# Side-chain changes in a minibinder against a Rhodospirillales response regulator

The starting design is a helical minibinder of 67 residues that lays its first and third helices against a two-component response regulator from Rhodospirillales. All structures and binding effects described here are computed, and only experiments could confirm them.

Target sequence: MAGPARIMVIEDEPLIAMGIQMMLEGLGHEVPAVVDCAADAVAAAARERFDLVLADVRLKGDEDGIHAVERILALQPVAVLFLTGNPDELRLRGFDHMPVLAKPFVPASLERALKRLLAPI

Starting binder sequence: MSSKEKIKKRRKRLKKFMKLYLKRVKDKKVKKIVEALYDILEEAEDMDEEELQEIEWEFYTILLKNS

Backbone model:
């Protein structure tokens, strides 16, 4: 999409979540949901539509970011970008075909990833 | 909302966020760097979008690397 996107952020570290939200808003996007667990992410996806889900792979609780994304994709089509400090987790779970941004990342890397994922071409 | 008003709101939000971060950061070197960025932000009330973005992105880089 060429214009502002509606983005869900799944991140259980509050300052990181706030920083990601502010980065996305500074790039001209909307962040109608910032959630810290899989259950809340799924509930948000049941209530409204999103263009992109930014999901930290590791979350507190019994379900992680991969579980959250699987359940969200059952509710709506949406682009996904995983955030992880350990990309091998995605490979071992069969998700290495999915877009990923390695932590730690810089704002420019997030911007480039968003442009690829949200571009119409 | 005008471009100037949007910049002022972003600046205000960033200052609040930096204060919250400063209350939690334990590394003295990181704290001093963020305090310097905050002081620049405080003194430059009429900054343009590029100037604000430079400070924002420096802070976010620090935040992401030290979490």
């Amino acid at each position: 999409m060429a214009g502002p996107a509606r983005i869900m952020v799944i991140e259980d570290e509050p300052l990181i979540a706030m920083g990601i939200q502010m980065m996305l808003e500074g790039l001209g996007h909307e962040v109608p949901a910032v959630v810290d667990c899989a259950a809340d992410a799924v509930a948000a996806a049941a209530r409204e539509r999103f263009d992109l889900v930014l999901a930290d792979v590791r979350l507190k609780g019994d379900e992680d970011g991969i579980h959250a994304v699987e359940r969200i994709l059952a509710l709506q089509p949406v682009a996904v970008l995983f955030l992880t400090g350990n990309p091998d987790e995605l490979r071992l779970r069969g998700f290495d075909h999915m877009p990923v941004l390695a932590k730690p990342f810089v704002p420019a890397s997030l911007e480039r990833a968003l442009k690829r994922l949200l571009a119409p071409i | 909302m005008s471009s100037k008003e949007k910049i002022k709101k972003r600046r205000k939000r960033l200052k609040k966020f930096m204060k919250l971060y400063l209350k939690r950061v334990k590394d003295k070197k990181v704290k001093k760097i963020v305090e310097a960025l905050y002081d620049i932000l405080e003194e430059a009330e009429d900054m343009d979008e590029e100037e604000l973005q430079e400070i924002e992105w420096e802070f976010y880089t620090i935040l992401l690397k030290n979490s």

On the binder's first helix, Phe17 lies across target Leu15, Met18, Gly19 and Met22. Binder Leu14, Leu20 and Arg24 share this largely nonpolar surface, while Arg13 rests on target Met22 and forms a salt bridge with target Glu25. From the binder's third helix, Trp57 covers target Pro107, Ala108 and Glu111, and Tyr60 meets target Met22 and Met23. Binder Leu63, Leu64 and the terminal Ser67 gather around target Ile16.

## 1. W57D/K65Y

The complex with the binder bearing W57D/K65Y is predicted to be about as tight as the starting one, so neither change is kept. Binder Asp57 only grazes target Pro107, giving up the tryptophan's broad contact, and binder Leu14 slips off target Met22. Meanwhile Tyr65 settles against target Pro104 and Val106, where lysine hardly reached the proline. A loss and a gain may be cancelling.

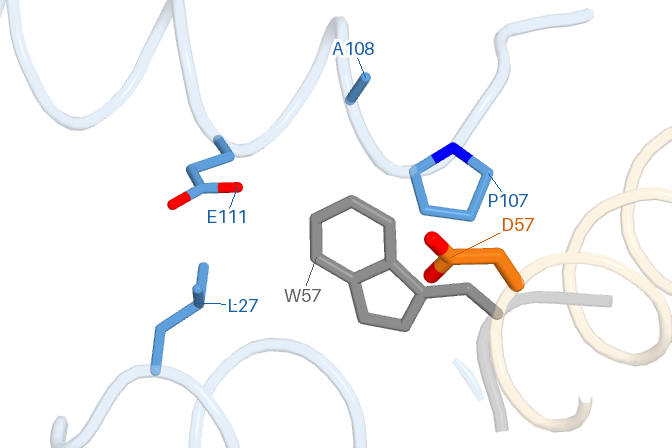
W57D beside target Leu27, Pro107, Ala108 and Glu111, with the old side chain gray, the new one orange and target residues blue. These views use one predicted model apiece and draw its polar contacts as dashes; a bond that most other predictions lack is treated as absent in the text.

## 2. S67T

The S67T variant is computed to be a better binder than the starting design, and it becomes the working design. Serine met only target Ile16, whereas threonine also reaches target Glu13 and Leu15. Its extra methyl group probably suits this partly nonpolar patch, enough to outweigh binder Leu63 and Leu64 losing touch with target Ile16.

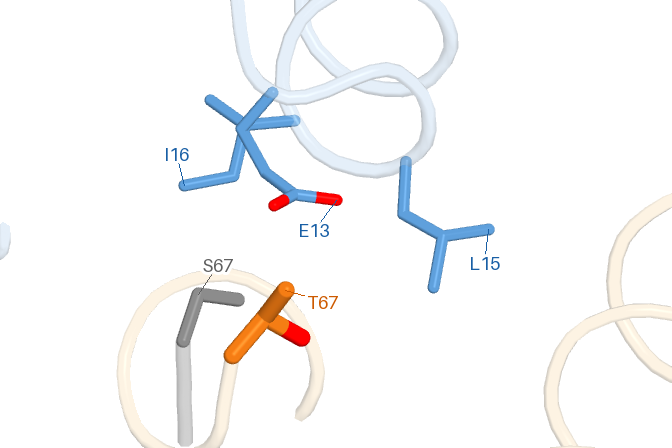
S67T with target Glu13, Leu15 and Ile16.

## 3. R10M/R13L

Built from the working design, the R10M/R13L variant is predicted to be much the weaker binder and is discarded. It has no reliable placement on the target, so its contacts cannot be read. Binder Arg10 had no steady partner, but Arg13 paired with target Glu25, which leucine cannot do. Losing that salt bridge is a plausible cause, although this step does not separate the changes.

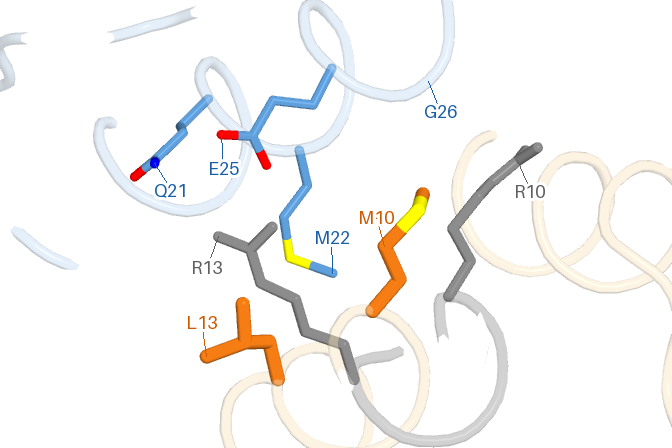
R10M/R13L with target Gln21, Met22, Glu25 and Gly26.

## 4. L20F

Should L20F be made, recognition of the target is expected to continue essentially unaltered. Binder Leu20 touches target Leu15 and Met18, while phenylalanine touches only Leu15. The larger ring appears to be tolerated without adding anything useful, and leucine stays.

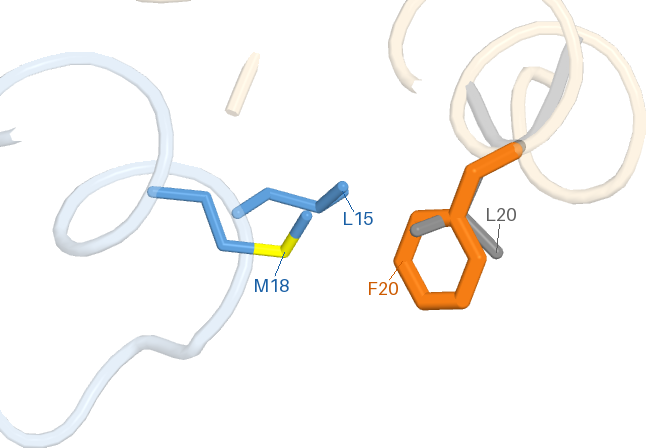
L20F beside target Leu15 and Met18.

## 5. R24M/K65F

With R24M/K65F, the modelled complex is tighter than that of the working design, and both changes are carried forward. Binder Met24 leans on target Leu15 as arginine did, but without bringing a charge. Binder Phe65 spreads over target Pro104, Phe105 and Val106, where lysine only brushed Pro104. An aromatic ring covering this nonpolar loop is an attractive explanation, though either change may contribute.

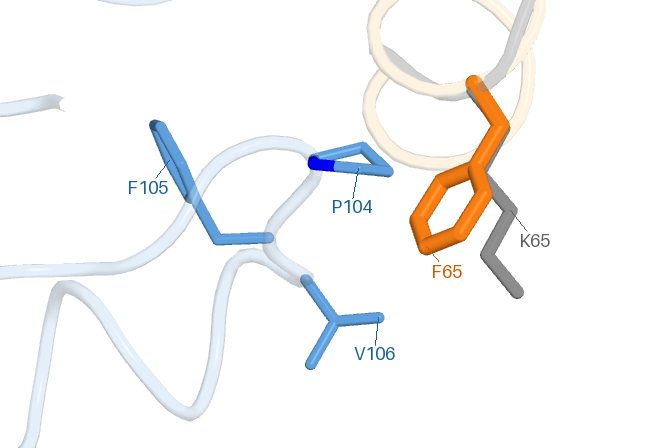
K65F with target Pro104, Phe105 and Val106.

## 6. F17L/L20F

The F17L/L20F variant is predicted to be a far worse binder than the working design and is dropped. Binder Leu17 retains target Met18 and Met22 but loses Leu15 and Gly19. Binder Thr67 also leaves target Leu15, although position 20 still touches it. Since L20F alone made little difference earlier, F17L is the likelier cause: a branched leucine probably cannot replace a flat ring over the space left by the target's glycine.

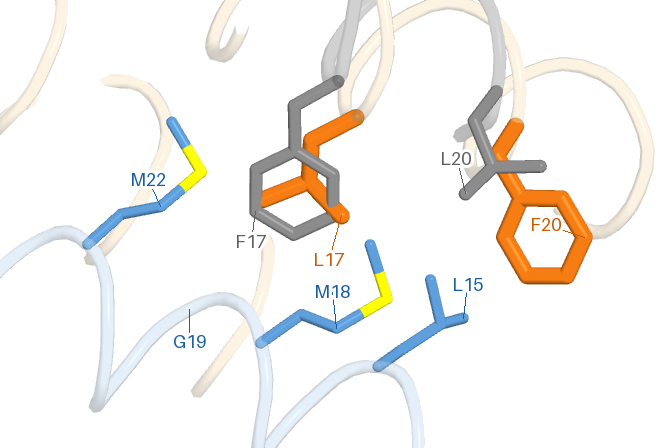
F17L/L20F with target Leu15, Met18, Gly19 and Met22.

## 7. F17H/T61F

Derived from the working design, F17H/T61F is by far the weaker binder in the predictions and is not kept. No dependable bound arrangement emerges. Histidine puts a smaller, polar ring where binder Phe17 covered nonpolar surface, while phenylalanine adds bulk where binder Thr61 only skimmed target Val106 and Pro107. Either could upset the fit.

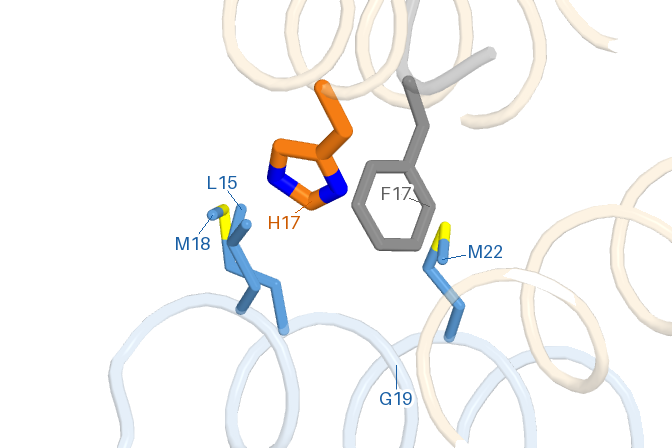
F17H with target Leu15, Met18, Gly19 and Met22.

## 8. R13K/F65Y

If R13K/F65Y is introduced, predicted recognition stays about the same, and the working design stands. Binder Lys13 preserves both the contact with target Met22 and the salt bridge to Glu25, suggesting that either long, positive side chain serves. Binder Tyr65 holds target Pro104 and Val106 but gives up Phe105, at no evident net cost.

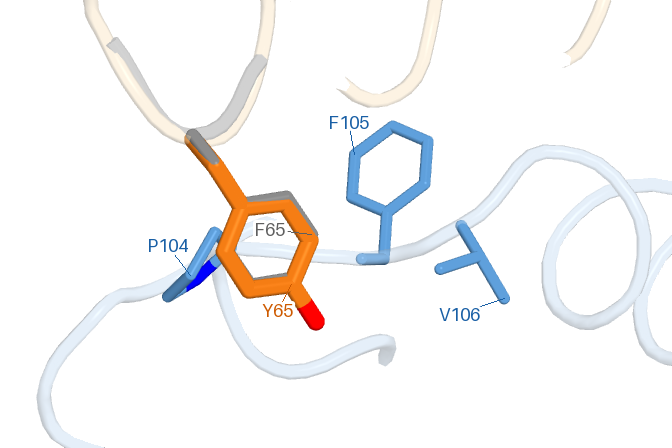
F65Y beside target Pro104, Phe105 and Val106.

## 9. T61I/L63A

The complex bearing T61I/L63A is predicted to be far looser than that of the working design, and the pair is rejected. The binder cannot be placed with any certainty. Alanine removes most of the side chain with which binder Leu63 met target Leu15, and isoleucine at position 61 may crowd target Val106 and Pro107. Their shares of the loss are unknown.

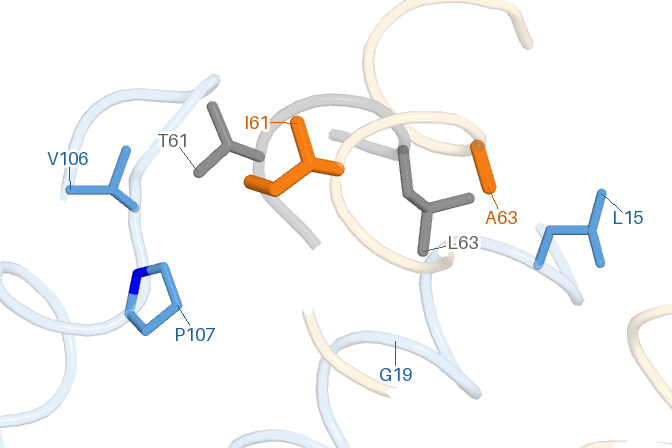
T61I/L63A with target Leu15, Gly19, Val106 and Pro107.

## 10. F17H/M24L

The F17H/M24L variant is computed to bind far worse than the working design, which is retained. Again there is no trustworthy complex to inspect. Leucine preserves the nonpolar character of binder Met24, which lay against target Leu15, whereas histidine makes position 17 polar. Both variants containing F17H fare badly, which casts suspicion on it without isolating it.

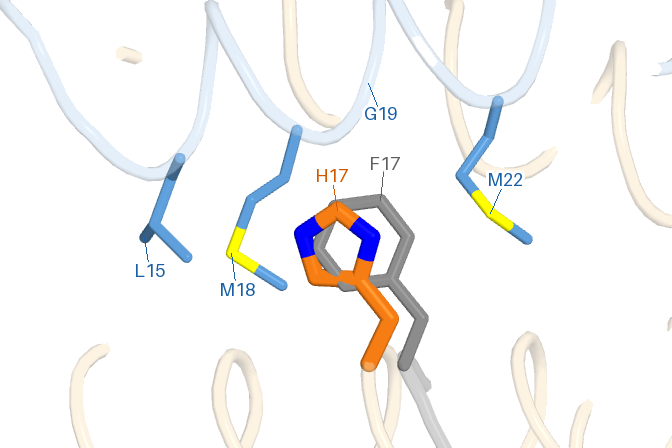
F17H beside target Leu15, Met18, Gly19 and Met22.

## 11. W57D

Made alone on the working design, W57D gives the weaker predicted binder and is set aside. Binder Asp57 keeps target Pro107 but loses Ala108 and Glu111, and binder Tyr60 loses its own contact with that proline. Aspartate covers less surface than tryptophan and may be repelled by target Glu111. This supports the idea that K65Y masked a cost in step 1.

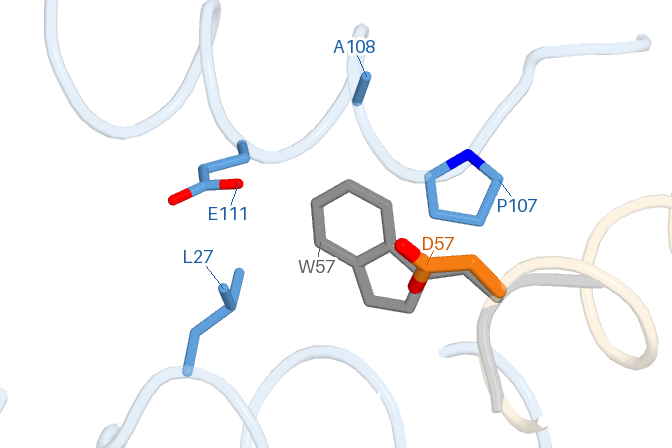
W57D with target Leu27, Pro107, Ala108 and Glu111.

## 12. R10Q/L64Y

Should R10Q/L64Y be made, recognition is expected to deteriorate sharply, so the pair is not adopted. Binder Leu64 sat against target Met23 and Phe105, but Tyr64 lies on target Lys103 and Pro104, and the whole binder shifts. Its position 10 trades a faint touch on target Gly26 for one on Pro107. Binder Arg13 abandons target Met22 and the Glu25 salt bridge for Gly26, while binder Glu56 replaces Trp57 on target Pro107. Tyrosine may be too bulky or polar for the leucine's site, though R10Q cannot be excluded.

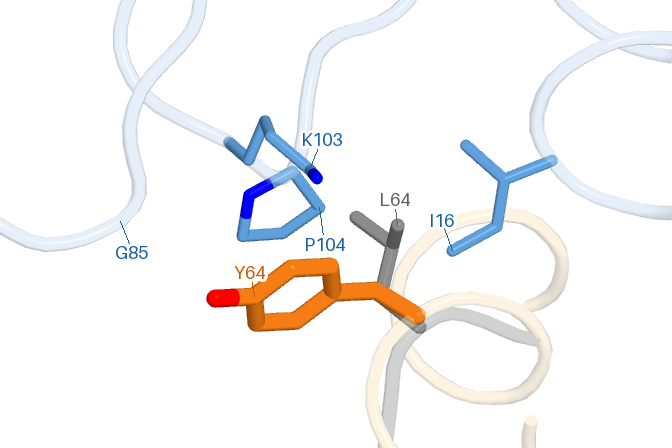
L64Y, with the old binder laid onto the new pose, beside target Ile16, Gly85, Lys103 and Pro104.

## 13. W57S/T61W

The modelled complex with W57S/T61W is much looser than with the working design, and neither change survives. Binder Ser57 touches target Val106 in place of Pro107, Ala108 and Glu111, while Trp61 rests on target Pro104 and Val106. Neighbours rearrange: binder Tyr60 exchanges target Met22 for Gly19, binder Leu64 exchanges target Met23 for Ile16 and Pro104, and binder Phe65 loses target Val106. A tryptophan one turn along the helix apparently cannot stand in for the original.

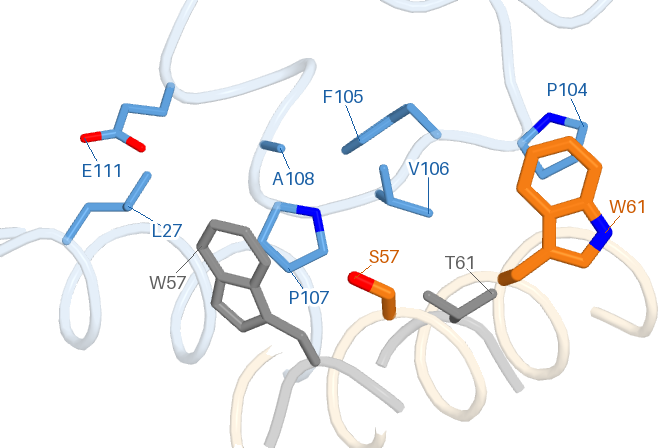
W57S/T61W with target Leu27, Pro104 through Ala108, and Glu111.

## 14. R10S/M24V

The R10S/M24V variant is predicted to be about as good a binder as the working design, which remains in place. Binder Ser10 loses the arginine's glancing contact with target Gly26. Binder Val24 scarcely reaches target Leu15, on which methionine rested, and binder Thr67 loses it too. The thinner contacts do not explain the unchanged outcome, though they may simply be peripheral.

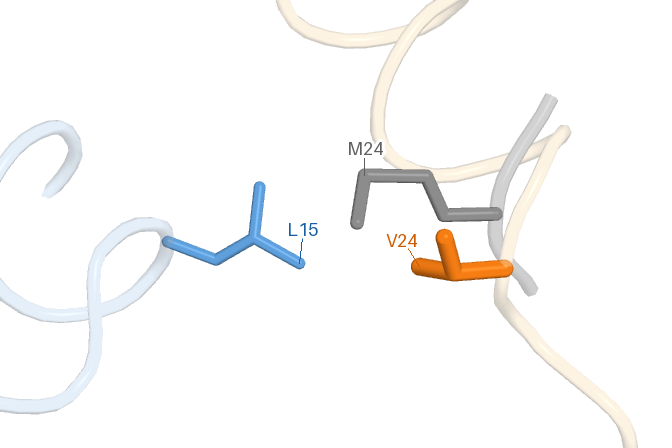
M24V beside target Leu15.

## 15. L14T/L64M

Built from the working design, L14T/L64M is predicted to be the stronger binder, and both changes are kept. Binder position 14 only grazes target Met22, whether leucine or threonine. Binder Met64 retains target Met23 and Phe105 and adds Ile16. Its flexible, unbranched chain may fit this nonpolar site better than leucine or tyrosine, although a contribution from L14T remains possible.

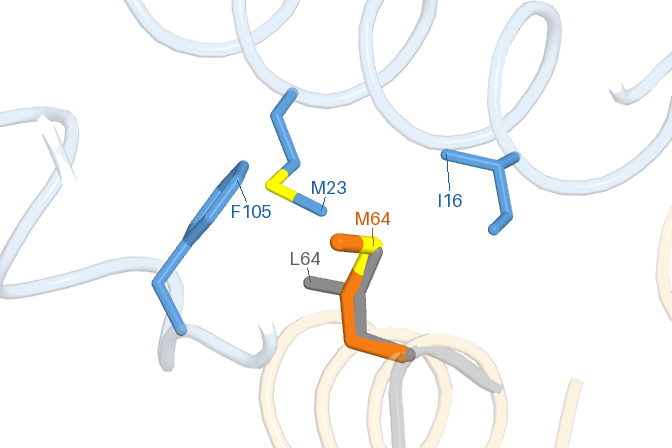
L64M with target Ile16, Met23 and Phe105.

## 16. L20Y

With L20Y, recognition of the target is expected to remain much as it is. Binder Tyr20 reaches target Leu15 as well as Met18, which is the leucine's only partner in this design. As with phenylalanine, a larger side chain brings no apparent advantage, and leucine is retained.

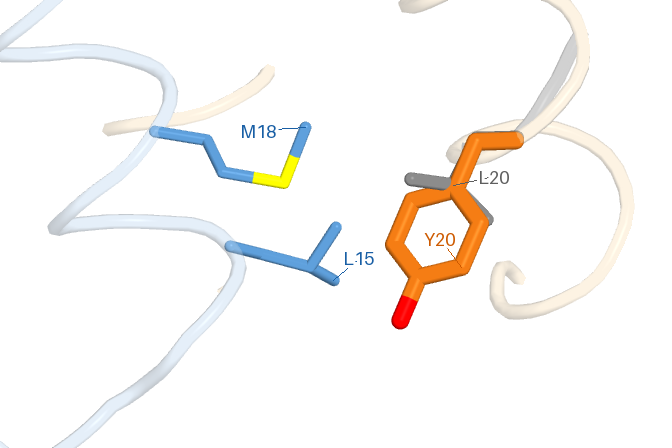
L20Y beside target Leu15 and Met18.

## The resulting design and what the target favors

The best design carries L14T/R24M/L64M/K65F/S67T. It is predicted to bind far better than the starting design, with a confidently modelled interface.

Final binder sequence: MSSKEKIKKRRKRTKKFMKLYLKMVKDKKVKKIVEALYDILEEAEDMDEEELQEIEWEFYTILMFNT

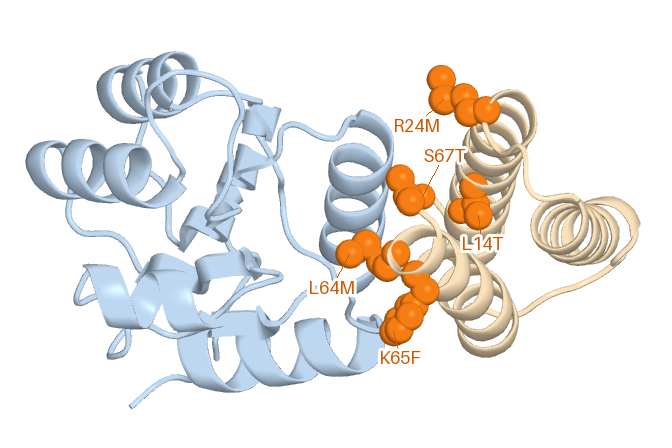
The whole final complex, with the target pale blue, the binder pale orange and side chains that differ from the start as orange spheres.

The predictions favor broad nonpolar coverage from two binder helices. On the first, they favor phenylalanine at position 17, over target Met18, Gly19 and Met22, and arginine or lysine at 13, opposite target Glu25. Binder position 20 accepts leucine or an aromatic ring, and position 24 appears tolerant of methionine or valine.

On the binder's third helix, they favor tryptophan at 57 against target Pro107, Ala108 and Glu111, leucine at 63 and methionine at 64 around target Ile16, and an aromatic ring at 65 on the target's Pro104 to Val106 loop. Binder Tyr60 lies within the interface but is never varied. Just beyond the helix, threonine at 67 is preferred to serine.

The predictions argue against aspartate at binder position 57. Less certainly, because these changes come in pairs, they also argue against a smaller or polar residue at 17, loss of the charge at 13, added bulk at 61, alanine at 63 and tyrosine at 64.